Minibinder variants against a Cyanophyceae HTH merR-type domain-containing protein

The target was an HTH merR-type domain-containing protein from Cyanophyceae, or possibly one domain of it.

Target sequence: MEGKFYTSTEASEITHCSRRQLQYWREKGVIVPTVNSSGKGRNVYYSKADLLALTVMEQLLSIGLNFEVCHAALVTLREQEPWLFDESVPEEKMKRLMLLPTRSPEQPLQLAEFDKQVALEALCHGQTVIPFWSDRIHQLLRDNLKSFSS

Starting binder sequence: GAFVELEDLTEEQKKELENHLDLLFEAYEEANKASGTGTPEFYEEKRELYLQRMKDIKDLLEKFA

Folding the sequences together gives this model.
């Protein structure tokens, strides 16, 4: 693969995650950069796939979700929508999703394709509905990379 | 908070709820656009708007109950 790799400083600037967040997530195993030698923060490099994961976290945090919910969402997205983290997948194949709380501590969020009727029903039952437009993740990273390079 | 059943709402109530849902998604889209390009104060403003829309929906549903 002819992928470019990014330092922690570059990843921070591109995704708008703070360097402290990057370090914390790396240490906790939430987002581990593709190149992570020595384990002391030197020689740490992020792939574009890693930047997509950072972009997901930034987007979820930006709408006011706490870290534990965002982490659970990231785990669920990696399991059920792996193409979200593949920079080669075209934007047209990205879905508009919604995240729905469950009562399960093991899987506190469930993904569903966005459906207005389902969202209204969930809201009527006192559930939170968290929209997640996965096409926007790829678009945002693309725009941020363009801005970073110019 | 009281729960309601969607099928128990009048057409007027359902339309009102749908309008609020549209406002929530508009706030979500604005927060998405602001991510990565704004100042910290600008992000906080968009996040607060989204959270306010969620609260408005909750308040509306309590009124319907």
């Amino acid at each position: 693969m002819e992928g470019k790799f990014y330092t922690s400083t570059e990843a921070s600037e591109i995704t708008h995650c703070s360097r402290r967040q990057l370090q914390y997530w790396r240490e906790k195993g939430v987002i581990v950069p593709t190149v992570n030698s020595s384990g002391k923060g030197r020689n740490v490099y992020y792939s574009k796939a890693d930047l997509l994961a950072l972009t997901v976290m930034e987007q979820l945090l930006s709408i006011g979700l706490n870290f534990e919910v965002c982490h659970a969402a990231l785990v669920t997205l990696r399991e059920q929508e792996p193409w979200l983290f593949d920079e080669s997948v075209p934007e047209e194949k990205m879905k508009r999703l919604m995240l729905l709380p469950t009562r399960s501590p093991e899987q506190p969020l469930q993904l569903a394709e966005f459906d207005k009727q389902v969202a209204l029903e969930a809201l009527c039952h006192g559930q939170t509905v968290i929209p997640f437009w996965s096409d926007r993740i790829h678009q945002l990273l693309r725009d941020n990379l363009k801005s970073f390079s110019s | 908070g009281a729960f309601v059943e969607l099928e128990d709402l009048t057409e007027e109530q359902k339309k009102e709820l749908e309008n609020h849902l549209d406002l929530l998604f508009e706030a979500y889209e604005e927060a998405n656009k602001a991510s990565g390009t704004g100042t910290p104060e600008f992000y906080e403003e968009k996040r607060e708007l989204y959270l306010q829309r969620m609260k408005d929906i909750k308040d509306l549903l309590e009124k319907f109950a």

Every structure and outcome here was predicted, and none was measured.

In round 1, E5K/F25R/N32Q left the binder about on par with the starting sequence in predicted binding. Binder Gln32 gained a hydrogen bond to target Gln59, but position 5 lost its bond to target His125. Arg25 kept only Trp133 of the target's Phe114, Pro131 and Trp133 patch. Gains and losses may have offset each other, and the start remained the parent sequence.

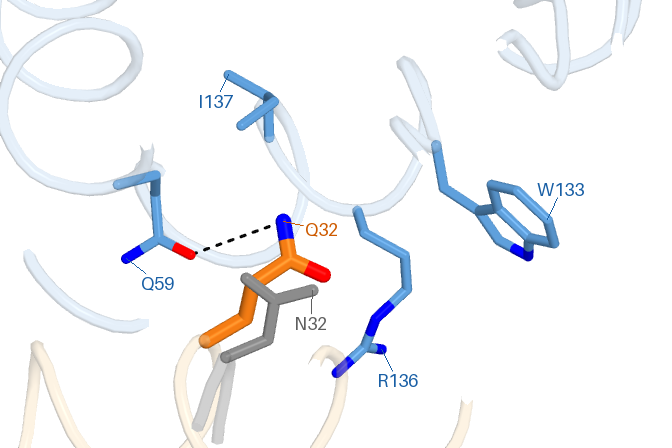
N32Q near target Gln59, Trp133, Arg136 and Ile137, with the old side chain gray, the new one orange and target residues blue. These views use one predicted model apiece and draw its polar contacts as dashes; the discussion ignores those that don't recur across predictions.

Model output for S35R in round 2 showed essentially unaltered binding. Binder Ser35 had hydrogen-bonded to target Glu58 and Gln59. Arginine instead formed a salt bridge with Glu58, bonded to target Ser62 and lay against target Leu140. This appeared to be an even trade, and it was not kept.

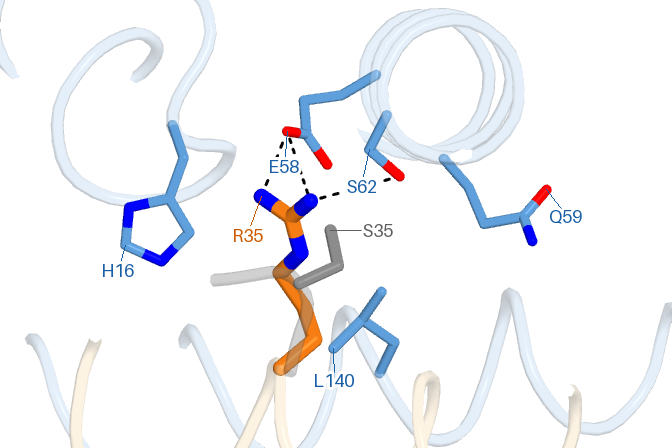
S35R with target His16, Glu58, Gln59, Ser62 and Leu140.

When it came to E18K in round 3, predicted binding got worse. Glu18, in the binder's first helix, had rested against target Leu120, and the variant could not be placed reliably. A positive charge may have been unwelcome near target Lys116, so the glutamate stayed.

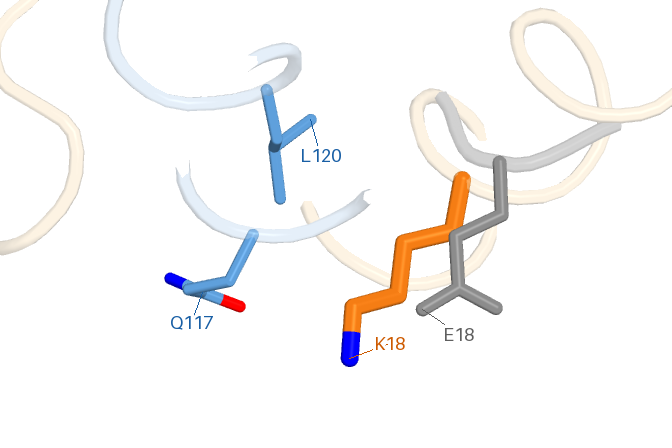
E18K with target Gln117 and Leu120.

In round 4, L21K/Y28E/S35K made the binder far inferior to the parent sequence in modelled binding, with no dependable bound arrangement. Binder Leu21 had touched target Leu120. Binder Tyr28 had covered target Ile63, Pro131 and Trp133 and hydrogen-bonded to the backbone of the latter two. Since position 35 had tolerated arginine, charges at the two nonpolar contacts were the likelier cause, though neither was tested alone.

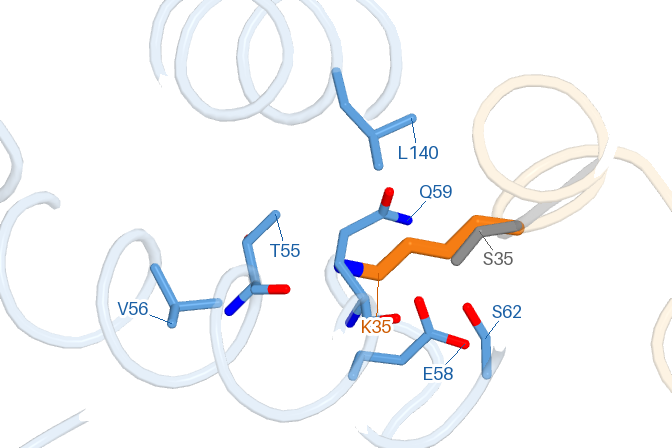
S35K laid onto the parent's pose, near target Glu58, Gln59, Ser62 and Leu140.

The prediction for G36Q in round 5 was little change in binding. Binder Gly36 had only grazed target His16 and Asn144, whereas glutamine hydrogen-bonded to both and to target Glu58. Such bonds may merely have replaced bonds to water, and the parent sequence stood.

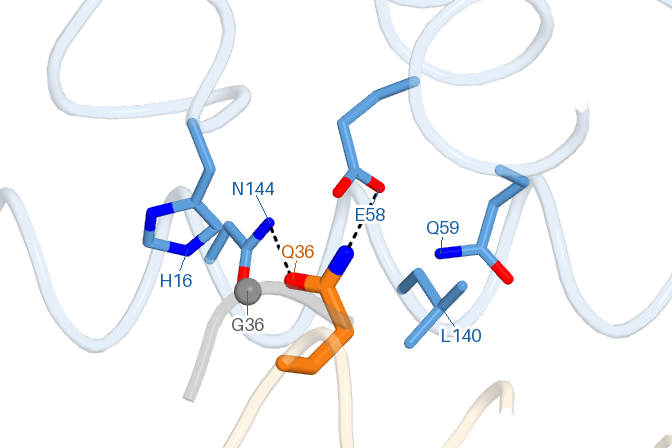
G36Q with target His16, Glu58 and Asn144.

With F25L in round 6, computed binding got far better. Leucine, in the binder's first helix, met the same target residues as phenylalanine: Phe114, Pro131 and Trp133. Binder Tyr50 also reached Pro131, while binder Ser35 lost its bond to target Gln59. These contacts did not explain so large a gain, but the smaller side chain perhaps fitted the hydrophobic patch with less crowding. This variant became the parent sequence.

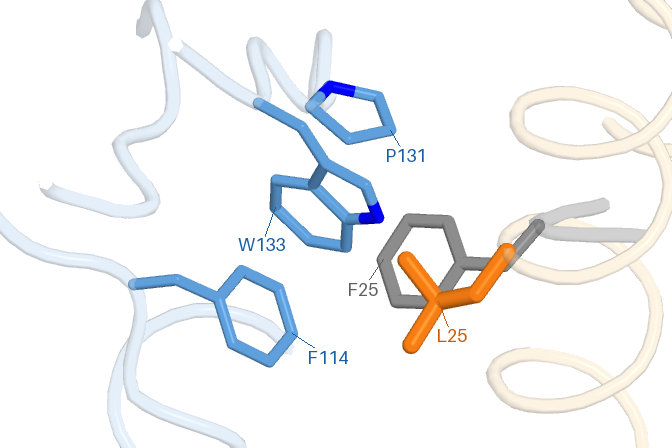
F25L with target Phe114, Pro131 and Trp133.

In round 7, E29F was predicted to make the binder far inferior to the parent sequence. Binder Glu29 had formed salt bridges with target Arg96 and Arg136 and a hydrogen bond with target Trp133. Phenylalanine could supply none of these, which probably explained why no credible complex emerged.

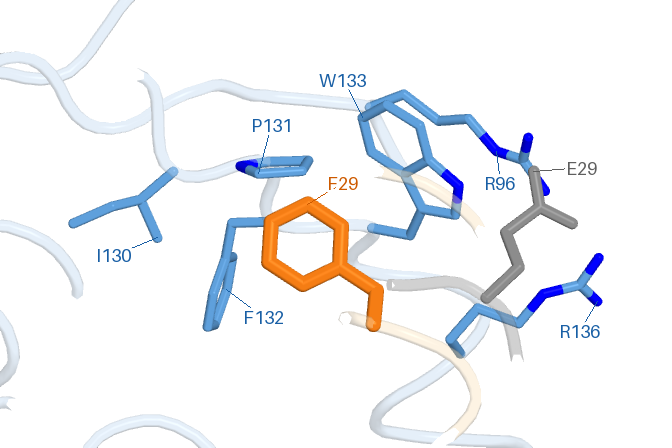
E29F laid onto the parent's pose, near target Arg96, Trp133 and Arg136.

Model output for F3Q/E5V/M54F in round 8 indicated much the same binding. In the binder's opening loop, Gln3 still touched target His125, while Val5 gave up the hydrogen bond to it. In the second helix, Phe54 met target Thr128 as methionine had. These positions seemed tolerant, but nothing was carried forward.

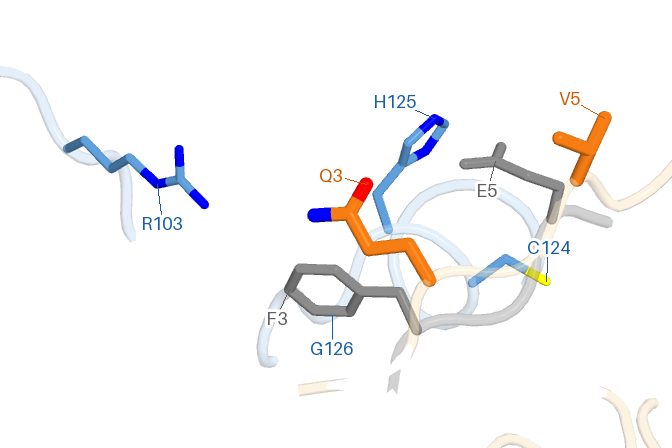
F3Q/E5V with target Arg103, Cys124, His125 and Gly126.

As for V4A/G38D/R47E in round 9, predicted binding stayed about where it was. Binder Ala4 lost the backbone hydrogen bond and most of the contact with target Cys124, and Asp38, in a binder loop, found no lasting partner. Binder Glu47 remained against target Ser62 and Gly64, suggesting that this contact did not depend on a positive charge. The parent sequence was retained.

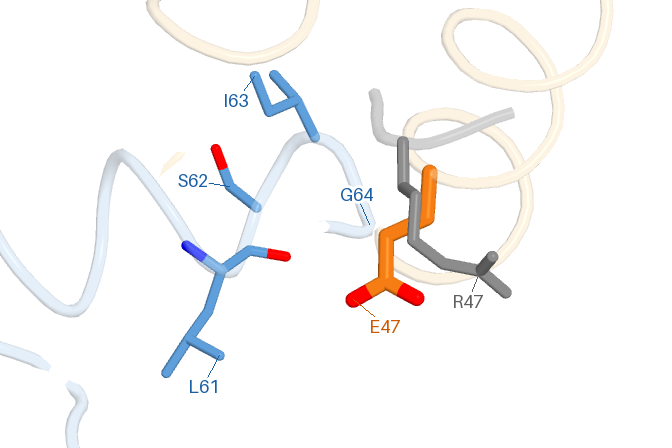
R47E with target Leu61, Ser62, Ile63 and Gly64.

In round 10, L6T left the binder far inferior to the parent sequence in expected binding. Leu6, in the binder's opening loop, had lain across target Leu120, Glu121 and Cys124. Threonine added a hydrogen bond to Glu121 but no longer reached Leu120. Nonpolar coverage of this target helix apparently mattered more than the new bond.

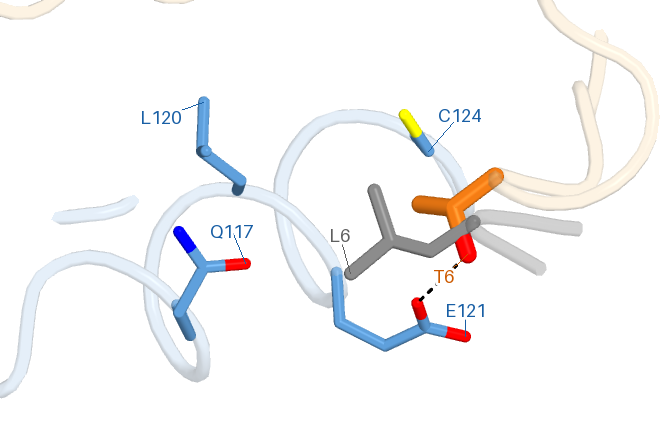
L6T with target Gln117, Leu120, Glu121 and Cys124.

The prediction for L25Y in round 11 was severely impaired binding, and the binder found no convincing position. Its Leu25 had sat against target Phe114, Pro131 and Trp133. Tyrosine restored a ring like the original phenylalanine's and added a hydroxyl, plausibly too much bulk for that site.

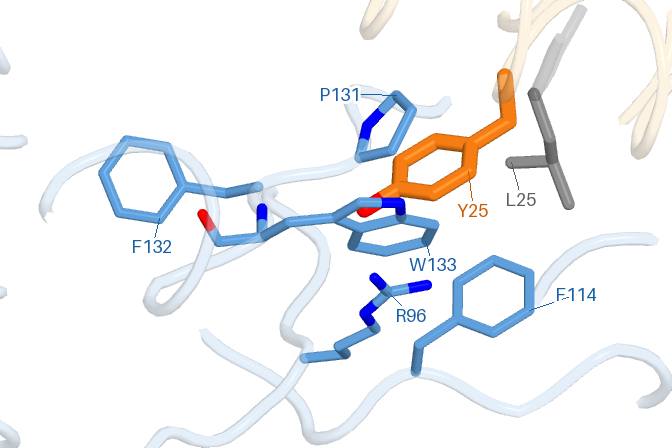
L25Y laid onto the parent's pose, near target Phe114, Pro131 and Trp133.

When it came to E26K/N32V/I57K in round 12, modelled binding got worse. Binder position 26 had no stable contact before or after, and Val32 only brushed target Gln59, Arg136 and Leu140. Binder Lys57 kept isoleucine's contact with target Leu123 and bonded to the backbone of target Gly126 and Gln127. A charge beside Leu123 may have been costly, but this round could not separate the three effects.

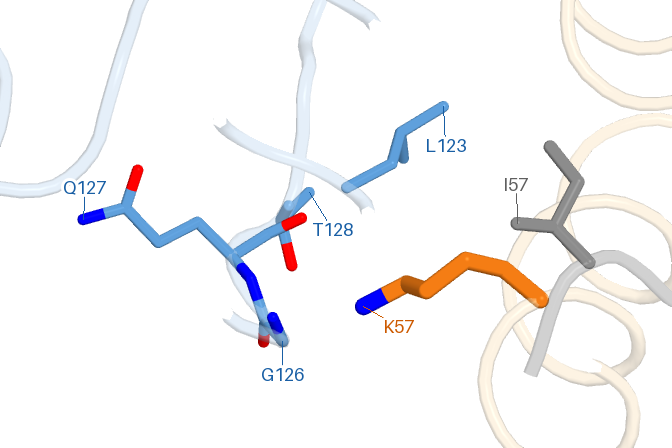
I57K with target Leu123, Gly126, Gln127 and Thr128.

In round 13, A34R made the binder far inferior to the parent sequence in computed binding. Binder Ala34 had sat against target Leu140 and Asp143. Although arginine might have paired with the aspartate, no trustworthy complex resulted, suggesting room for only a small side chain.

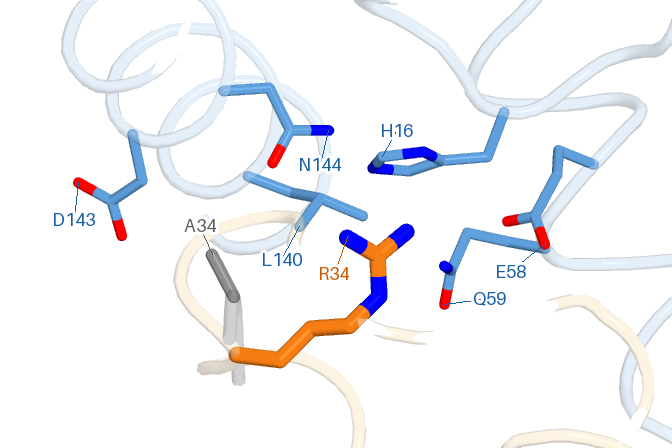
A34R laid onto the parent's pose, near target Leu140, Asp143 and Asn144.

Model output for N32V alone in round 14 showed improved binding. Binder Asn32 had leaned on target Arg136, and valine extended that contact to target Leu140, likely a better match for a nonpolar side chain. Hydrogen bonds also appeared from binder Ser35 to target Gln59, and from binder Tyr43 and Arg47 to target Ser62. N32V joined the parent sequence, and its result pointed to one or both lysines as the trouble in round 12.

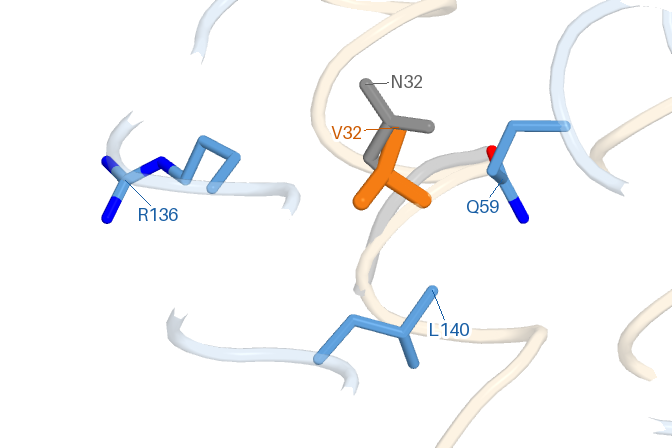
N32V with target Gln59, Arg136 and Leu140.

With L6Y in round 15, predicted binding got better. Binder Tyr6 preserved leucine's contacts with target Leu120, Glu121 and Cys124 and added target Gln117. Covering another turn of that helix seemingly outweighed a new like-charge approach between binder Glu7 and target Glu121. The replacement was carried forward.

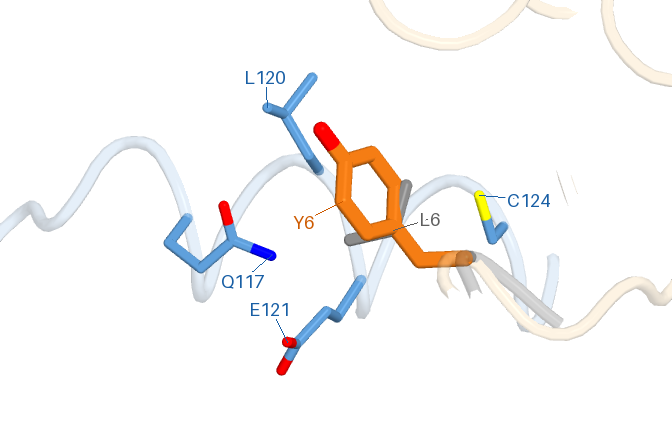
L6Y with target Gln117, Leu120, Glu121 and Cys124.

In round 16, L25I/V32D/L61W was predicted to leave the binder far inferior to the parent sequence. Binder Ile25 kept target Phe114 but lost Pro131 and Trp133, and binder Asp32 traded contact with target Leu140 for a salt bridge to target Arg136. Binder Trp61 bonded to the backbone of target Cys124 but left Leu123, while the binder's Val4 and Glu5 lost their hold on target Cys124 and His125. Poorer hydrophobic fit was a reasonable explanation, though no single replacement could be blamed.

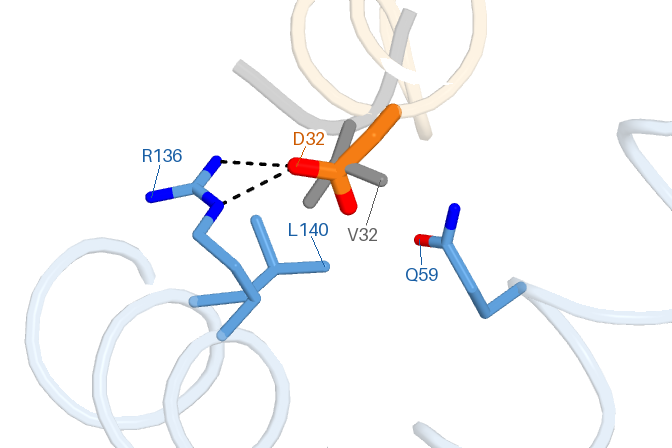
V32D with target Gln59, Arg136 and Leu140.

The prediction for F3S/A31F/L61I in round 17 was improved binding. Binder Ala31 had made no consistent contact, whereas phenylalanine reached target Gln59 and Ile63. Binder Ser3 stayed against target His125, and binder Ile61 against target Leu123 and Cys124. The new aromatic contact was the most visible change, but the gain could be assigned only to the set, and all three were kept.

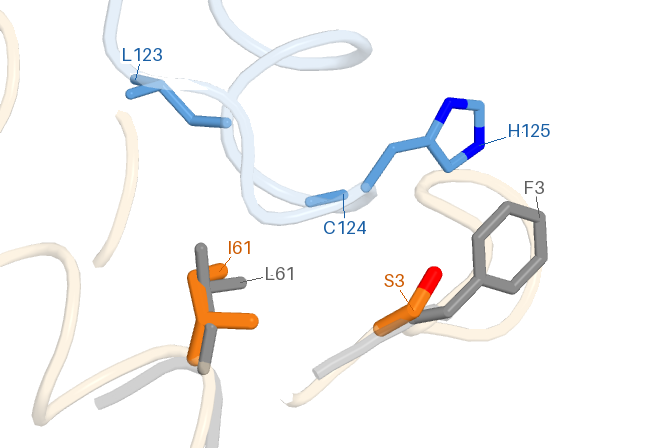
L61I/F3S with target Leu123, Cys124 and His125.

The best design overall carried F3S/L6Y/L25 in place of the original Phe3, Leu6 and Phe25, together with A31F/N32V/L61I. It was predicted to bind far better than the start, and its interface was modelled with confidence.

Final binder sequence: GASVEYEDLTEEQKKELENHLDLLLEAYEEFVKASGTGTPEFYEEKRELYLQRMKDIKDLIEKFA

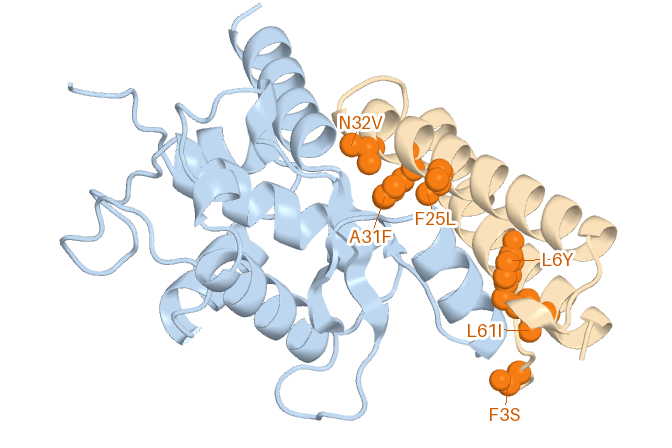
The final complex, with the target pale blue, the binder pale orange and side chains that differ from the start as orange spheres.

The predictions favored a binder whose first helix carried closely fitted nonpolar side chains. Leu25 suited target Phe114, Pro131 and Trp133 better than either aromatic residue tried, with binder Tyr28 alongside it bonding to the target backbone. Near target Leu140, the preference was for valine at binder position 32 and a small residue at 34. Binder Phe31, against target Gln59 and Ile63, belonged to a favorable combination. The target helix from Gln117 to Cys124 was best served by a large side chain at binder position 6, with the binder's aliphatic residues 17, 21, 57 and 61 covering target Leu120, Leu123 and Cys124.

Among charged positions, the predictions favored keeping binder Glu29 against target Arg96 and Arg136, and binder Glu18, which paired with target Lys116 in the final complex. They argued against a short polar residue at binder position 6, a ring at 25 or 29, a long side chain at 34 and, less certainly, charges at 21, 28 or 57. Extra polar contacts from binder positions 35 and 36 brought no clear predicted benefit.